# Substitutions in a minibinder against a MarR-type protein

The starting design is a 65-residue minibinder that lays two helices against an HTH marR-type domain-containing protein from Lactobacillaceae.

Target sequence: MKMAHTFYTDCSYFTAAKYTREITRIANQDFKPTGMPAAYAYILLTLEDYDELSINDLVDLLGYERSSLMRMLDKLAKQQLIEIDQVSHKNRIRLAAGSADMLKLANECLTTYSAHSQQLLGATVSKALTSGLVAATSQLQK

Starting design: MLREFRNKLREAYDYYVFQLRIVFYAYERNRAAGAPGARRKFRRDLRQARRFYRQDLRKVFAEFQ

Folding the sequences together gives this model.
């Protein structure tokens, strides 16, 4: 009898990557009303919680790769959804005055996604998974 | 390491390019709004972006000498 590899079910890298691809598809569907991928919307939602942030602050909060984040900030600034002031290497990034309608829409999509993902996963699995991912990410960042 | 050195140089250049785009977006917005001194601010911001890039390069070379 041939022995199959077990990583399909017991490798956290493989299973997390597969989960990420699936949940990203769902998040992008639920954020579609914004006209942008979910990843962009989370930048705006994060800035709503703070007066202004540096690029390094956003990297720390979002966990995005720096080059990817810079490309997204470029697009959001071109669309006049954010303002970026050249202060030093840190830049100061804040929501633009004209972003209010987009932020309202992004918040509605976030609520839709939160409810939708919980319905698909079930509340217990969703909560356990999220808590485990937070803890694991914290350990990997030490 | 030579790979890490090249990566740091690339990062410095990518940040410089990002700064240039931000400066151009601000200029376009200010010009469209008729803001006084838009061209002077644009030139000042370009000089600043160049200055930051030189500073980044100096730091990279100092780190890997």

On the binder's first helix, Phe18 and Ile22 cover a hydrophobic patch formed by target Ile55, Met70, Leu73 and Ile84, while binder Tyr15, Gln19 and Tyr25 make hydrogen bonds around it. The second helix rests on a target loop running from Gln86 to Asn91. All structures and outcomes here come from computation, and none is measured.

## 1. Phe18 to Tyr

Q: Binder Phe18, in the first helix, sits against target Ile55, Met70 and Leu73. What does Tyr do here?

A: Predicted binding is about unchanged, and Phe stays. The binder adopts a different pose, however, with Tyr18 against target Ser114. The added hydroxyl may be ill suited to the original hydrophobic patch.

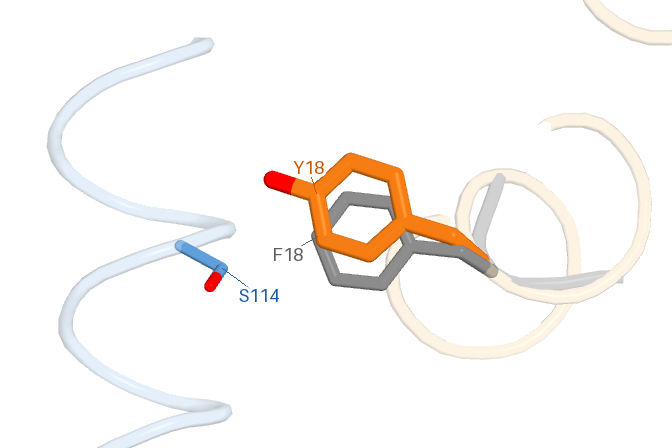
Phe18 to Tyr near target Ser114, with the old binder laid onto the new pose, the old side chain gray, the new orange and the target blue. These views use one predicted model apiece and draw its polar contacts as dashes; the text goes by what most predictions agree on, which may be fewer bonds.

## 2. Gln19 to Ser and Tyr25 to Lys

Q: On the first helix, Gln19 touches target Gln86 and hydrogen-bonds to Asn91, while Tyr25 hydrogen-bonds to target Asp74 and touches Lys78. How do Ser19 and Lys25 fare together?

A: Computed binding goes down, and neither is kept. No reliable pose emerges. Ser may be too short to reach the loop, or target Lys78 may repel the new Lys, but the effects cannot be separated.

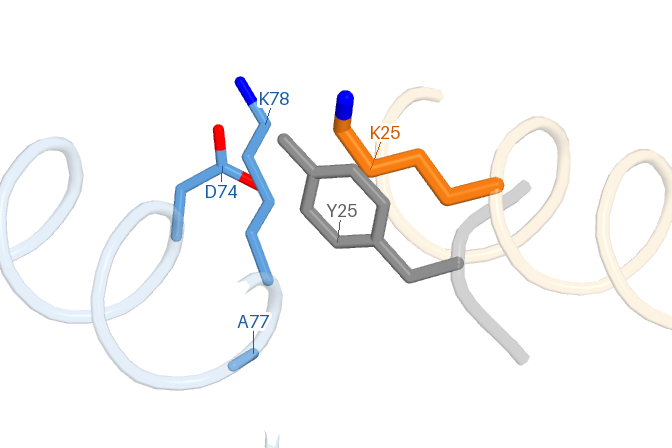
Tyr25 to Lys, with target Asp74, Ala77 and Lys78.

## 3. Val23 to Ala and Tyr25 to His

Q: First-helix Val23 grazes target Gln86, and Tyr25 meets target Asp74 and Lys78. What if they become Ala and His?

A: The variant scores above the starting design, and both substitutions carry forward. His25 preserves the hydrogen bond to Asp74 and the contact with Lys78, while Ala23 has no lasting partner. Binder Gln19 gains a hydrogen bond to target Gln86. Smaller side chains may let the helix settle better, though neither can be credited alone.

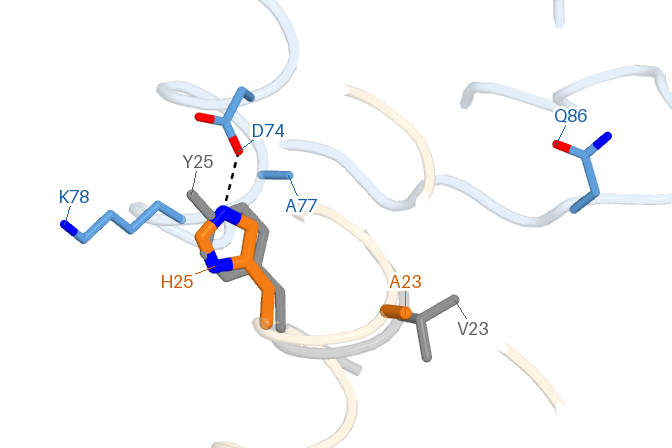
Tyr25 to His and Val23 to Ala, with target Asp74, Ala77, Lys78 and Gln86.

## 4. His25 to Asp

Q: Binder His25 hydrogen-bonds to target Asp74 and leans on Lys78. What follows from substituting Asp?

A: Predicted binding is greatly reduced, so His remains. The binder's placement becomes uncertain. Asp probably fails because it cannot normally donate a hydrogen bond to Asp74 and shares its negative charge.

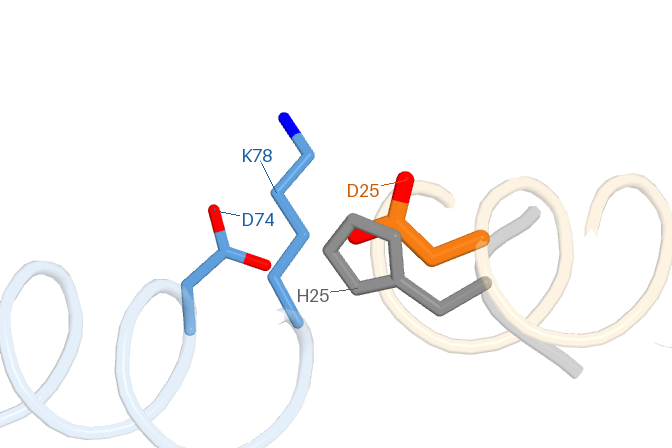
His25 to Asp, with target Asp74 and Lys78.

## 5. Arg29 to Asp

Q: Arg29, late in the first helix, only brushes target Gln80. How does Asp compare?

A: It scores below the best design so far and is dropped. With no dependable pose, the cause is unclear, but Asp gives up both the reach and the positive charge of Arg.

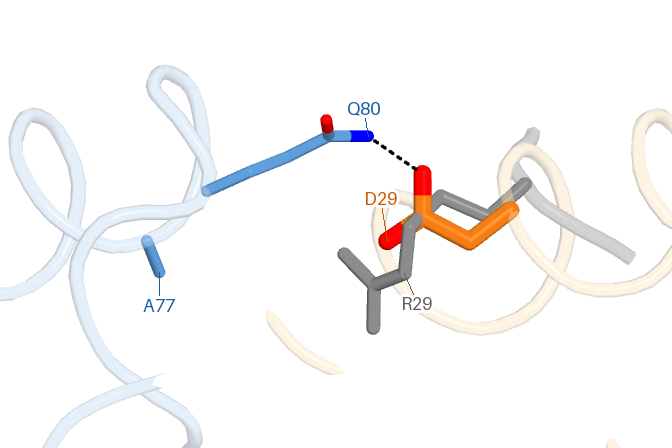
Arg29 to Asp, with target Ala77 and Gln80.

## 6. Ala26 to Lys

Q: First-helix Ala26 makes no consistent contact with the target. What happens with Lys?

A: Computed binding goes up, and Lys26 is adopted. It hydrogen-bonds to the backbone of target Ile84 and forms a salt bridge with Asp85, so its long, charged side chain likely helps by reaching partners that Ala cannot. Elsewhere, binder Glu11 gains a salt bridge with target Arg66, while binder Gln19 loses its bond to target Asn91.

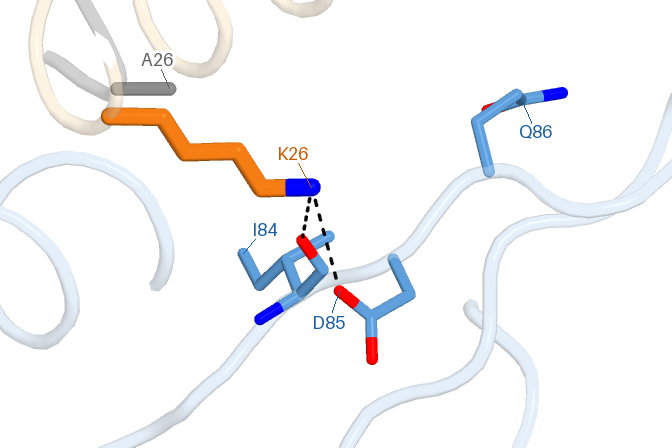
Ala26 to Lys, with target Ile84, Asp85 and Gln86.

## 7. Asp14 to His

Q: First-helix Asp14 lightly touches target Ser67 and Met70. What is the effect of His?

A: Predicted binding stays about level, and Asp is retained. His14 finds no regular partner. Binder Gln19 regains its bond to target Asn91 as binder Glu11 loses its salt bridge, changes that may offset each other.

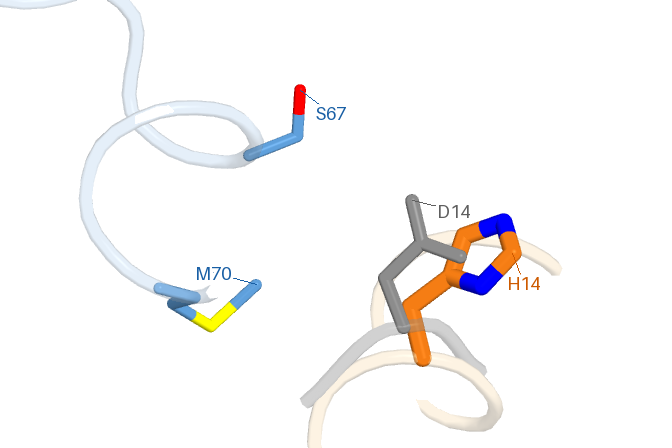
Asp14 to His, with target Ser67 and Met70.

## 8. Phe52 to Trp

Q: Phe52, in the second helix, lies against target Gln86, Ser88 and His89. How does Trp fare?

A: Predicted binding is improved, and Trp52 joins the design. It touches the same residues plus target Val87, suggesting that the broader ring covers the loop better. Hydrogen bonds also form from binder Gln19 to target Asn91 and from binder Lys26 to target Gln86.

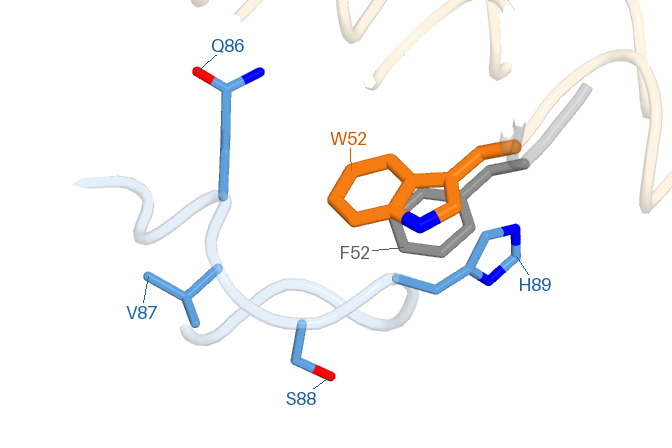
Phe52 to Trp, with target Gln86, Val87, Ser88 and His89.

## 9. Asp45 to Phe

Q: Second-helix Asp45 has no persistent target partner. What does Phe change?

A: This variant scores above the best design so far and replaces it. Phe45 rests against target Gln86, and binder Asp56 now nestles against target His89. The ring probably adds useful surface against the loop, since even a polar Gln offers methylenes and a flat amide for packing.

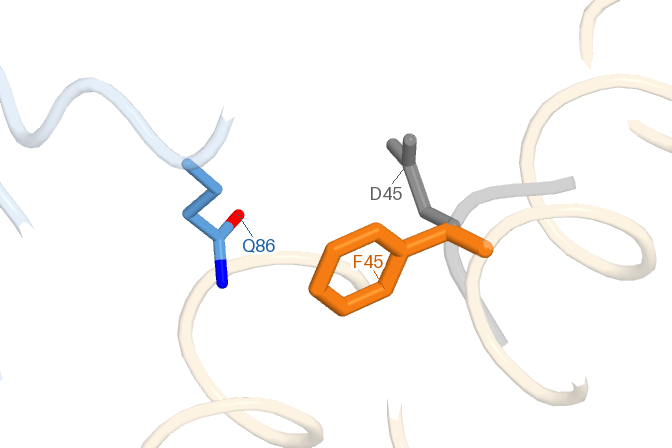
Asp45 to Phe, with target Gln86.

## 10. Glu11 to Gln

Q: First-helix Glu11 lies against target Arg66 in a salt bridge. What if it becomes Gln?

A: Computed binding goes down, so Glu stays. Gln11 scarcely reaches Arg66. Because Gln is similar in size but neutral, the lost charge pairing is the likely cause.

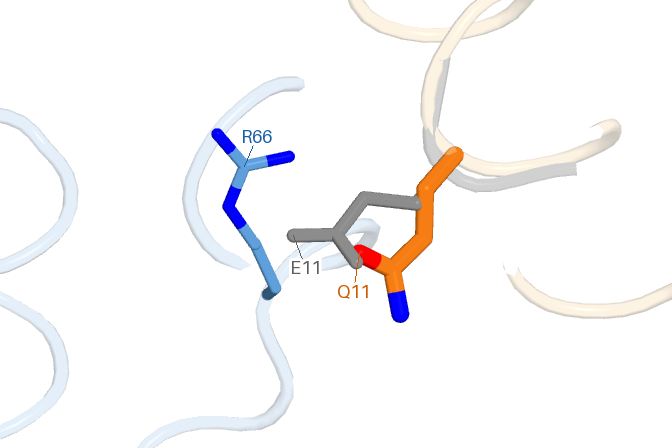
Glu11 to Gln, with target Arg66.

## 11. Asp56 to Asn

Q: Second-helix Asp56 touches and hydrogen-bonds to target His89. How does Asn compare?

A: The variant scores far below the best design so far and is discarded. Asn56 holds no stable contact, and binder Gln19 loses its hydrogen bonds to target Gln86 and Asn91. A charged carboxylate may hold His89 better than an amide does, steadying the whole loop.

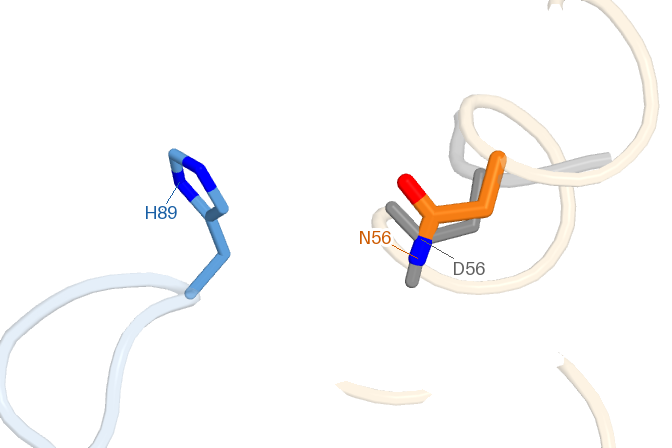
Asp56 to Asn, with target His89.

## 12. Trp52 to Leu

Q: Binder Trp52 now rests on target Ser88 and His89. What does Leu do in its place?

A: Predicted binding is sharply reduced, and Trp is kept. Leu52 only skims His89, and binder Tyr15, Gln19 and Lys26 each lose some contact with the loop. New salt bridges elsewhere do not compensate. Hydrophobicity alone seems insufficient without a broad, flat ring.

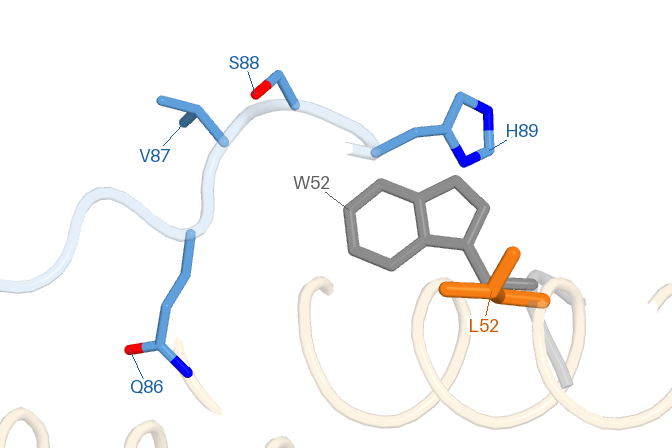
Trp52 to Leu, with target Gln86, Val87, Ser88 and His89.

## 13. Arg29 to Ile

Q: Binder Arg29 now lies against target Gln80. What follows from substituting Ile?

A: Computed binding goes down steeply, leaving Arg in place. The pose cannot be assigned with confidence. Since both Asp and Ile lose here, length or positive charge may matter, although the Gln80 contact hardly explains so large a drop.

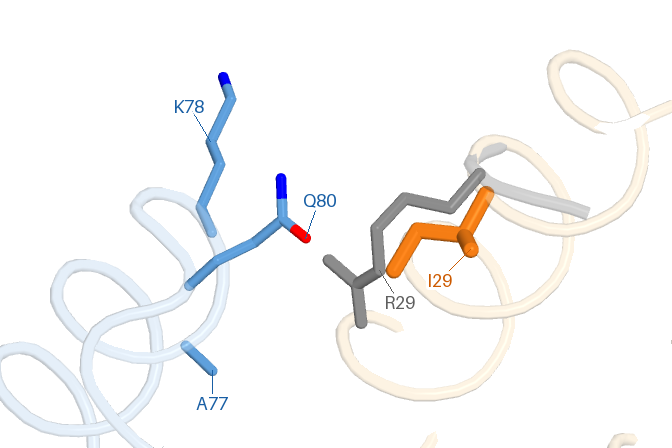
Arg29 to Ile, with the variant laid onto the earlier design's pose beside target Ala77, Lys78 and Gln80.

## 14. Trp52 to Phe

Q: Binder Trp52 contacts target Ser88 and His89. With Phe45 now in the binder, what does returning position 52 to Phe do?

A: Predicted binding is reduced, and Trp again stays. Phe52 keeps those contacts, but binder Asp56 loses its packing against His89. The drop is smaller than with Leu, consistent with a preference for an aromatic ring, ideally a large one.

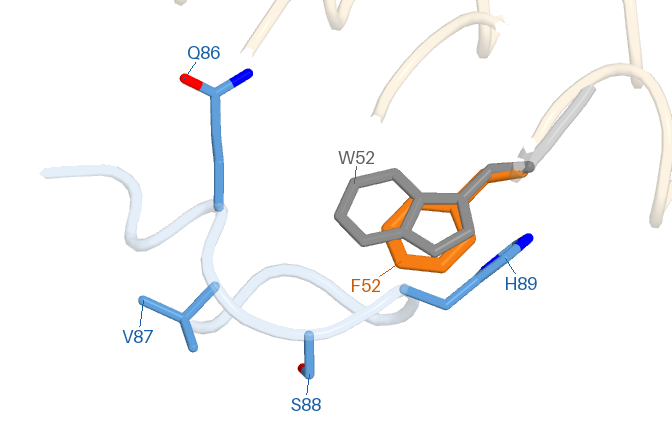
Trp52 to Phe, with target Gln86, Val87, Ser88 and His89.

## 15. Gln19 to Phe

Q: Binder Gln19 hydrogen-bonds to target Gln86 and Asn91. How does Phe fare there?

A: It scores far below the best design so far and is not adopted. Phe19 touches both residues, but its ring cannot replace the amide's hydrogen bonds. Binder Tyr15 also loses its bonds to target His89 and Asn91, perhaps because the added bulk disturbs the fit against the loop.

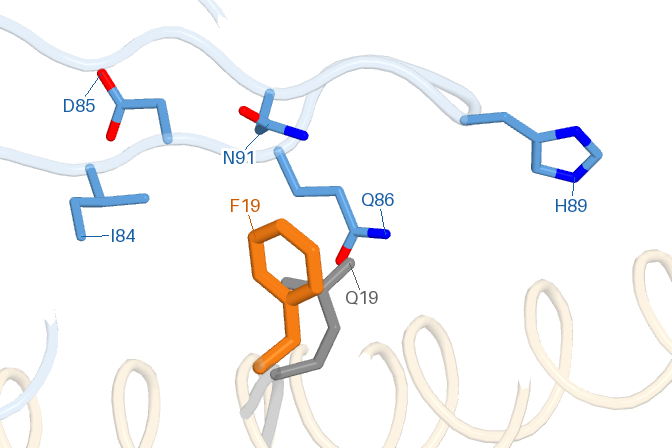
Gln19 to Phe, with target Ile84, Asp85, Gln86, His89 and Asn91.

## 16. Tyr15 to Glu

Q: First-helix Tyr15 sits against target Ile55 and His89, hydrogen-bonding to the backbones of His89 and Asn91 and to the Asn91 side chain. What happens with Glu?

A: Computed binding goes down by a large margin, and Tyr remains. No trustworthy pose is found. Glu probably cannot reproduce Tyr's combination of ring packing and hydrogen-bond donation, and it would put a charge beside hydrophobic Ile55.

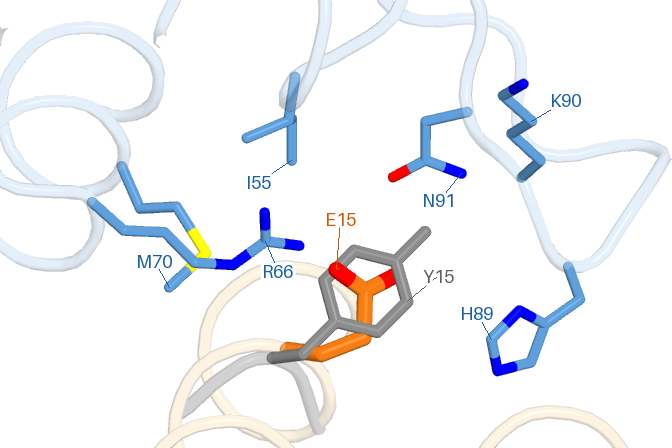
Tyr15 to Glu, with the variant laid onto the earlier design's pose near target Ile55, Arg66, Met70, His89, Lys90 and Asn91.

## The final design and what the target favors

The best design overall carries Val23 to Ala, Tyr25 to His, Ala26 to Lys, Asp45 to Phe and Phe52 to Trp. Its predicted binding is far above that of the start, and its interface is modelled with confidence.

Final design: MLREFRNKLREAYDYYVFQLRIAFHKYERNRAAGAPGARRKFRRFLRQARRWYRQDLRKVFAEFQ

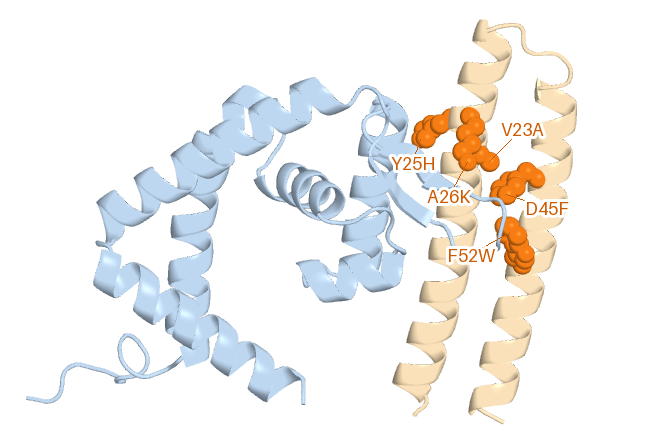
The whole final complex, with the target pale blue, the binder pale orange and side chains that differ from the start as orange spheres.

The predictions favor a binder that holds the target's Gln86 to Asn91 loop with both helices. The first supplies an aromatic hydrogen-bond donor at Tyr15 and an amide at Gln19. The second supplies a ring at Phe45, a large ring at Trp52 and a carboxylate at Asp56. Alongside these, binder Phe18 and Ile22 cover the hydrophobic patch.

Around that center, the predictions favor an acid at binder position 11 for target Arg66, a hydrogen-bonding ring such as His at 25 for target Asp74, Lys at 26 to reach target Ile84 and Gln86, and Arg at 29. They disfavor neutralizing the acids at binder positions 11 and 56, placing acids at 15, 25 or 29, putting Phe at 19 or Ile at 29, and shrinking or removing the ring at 52.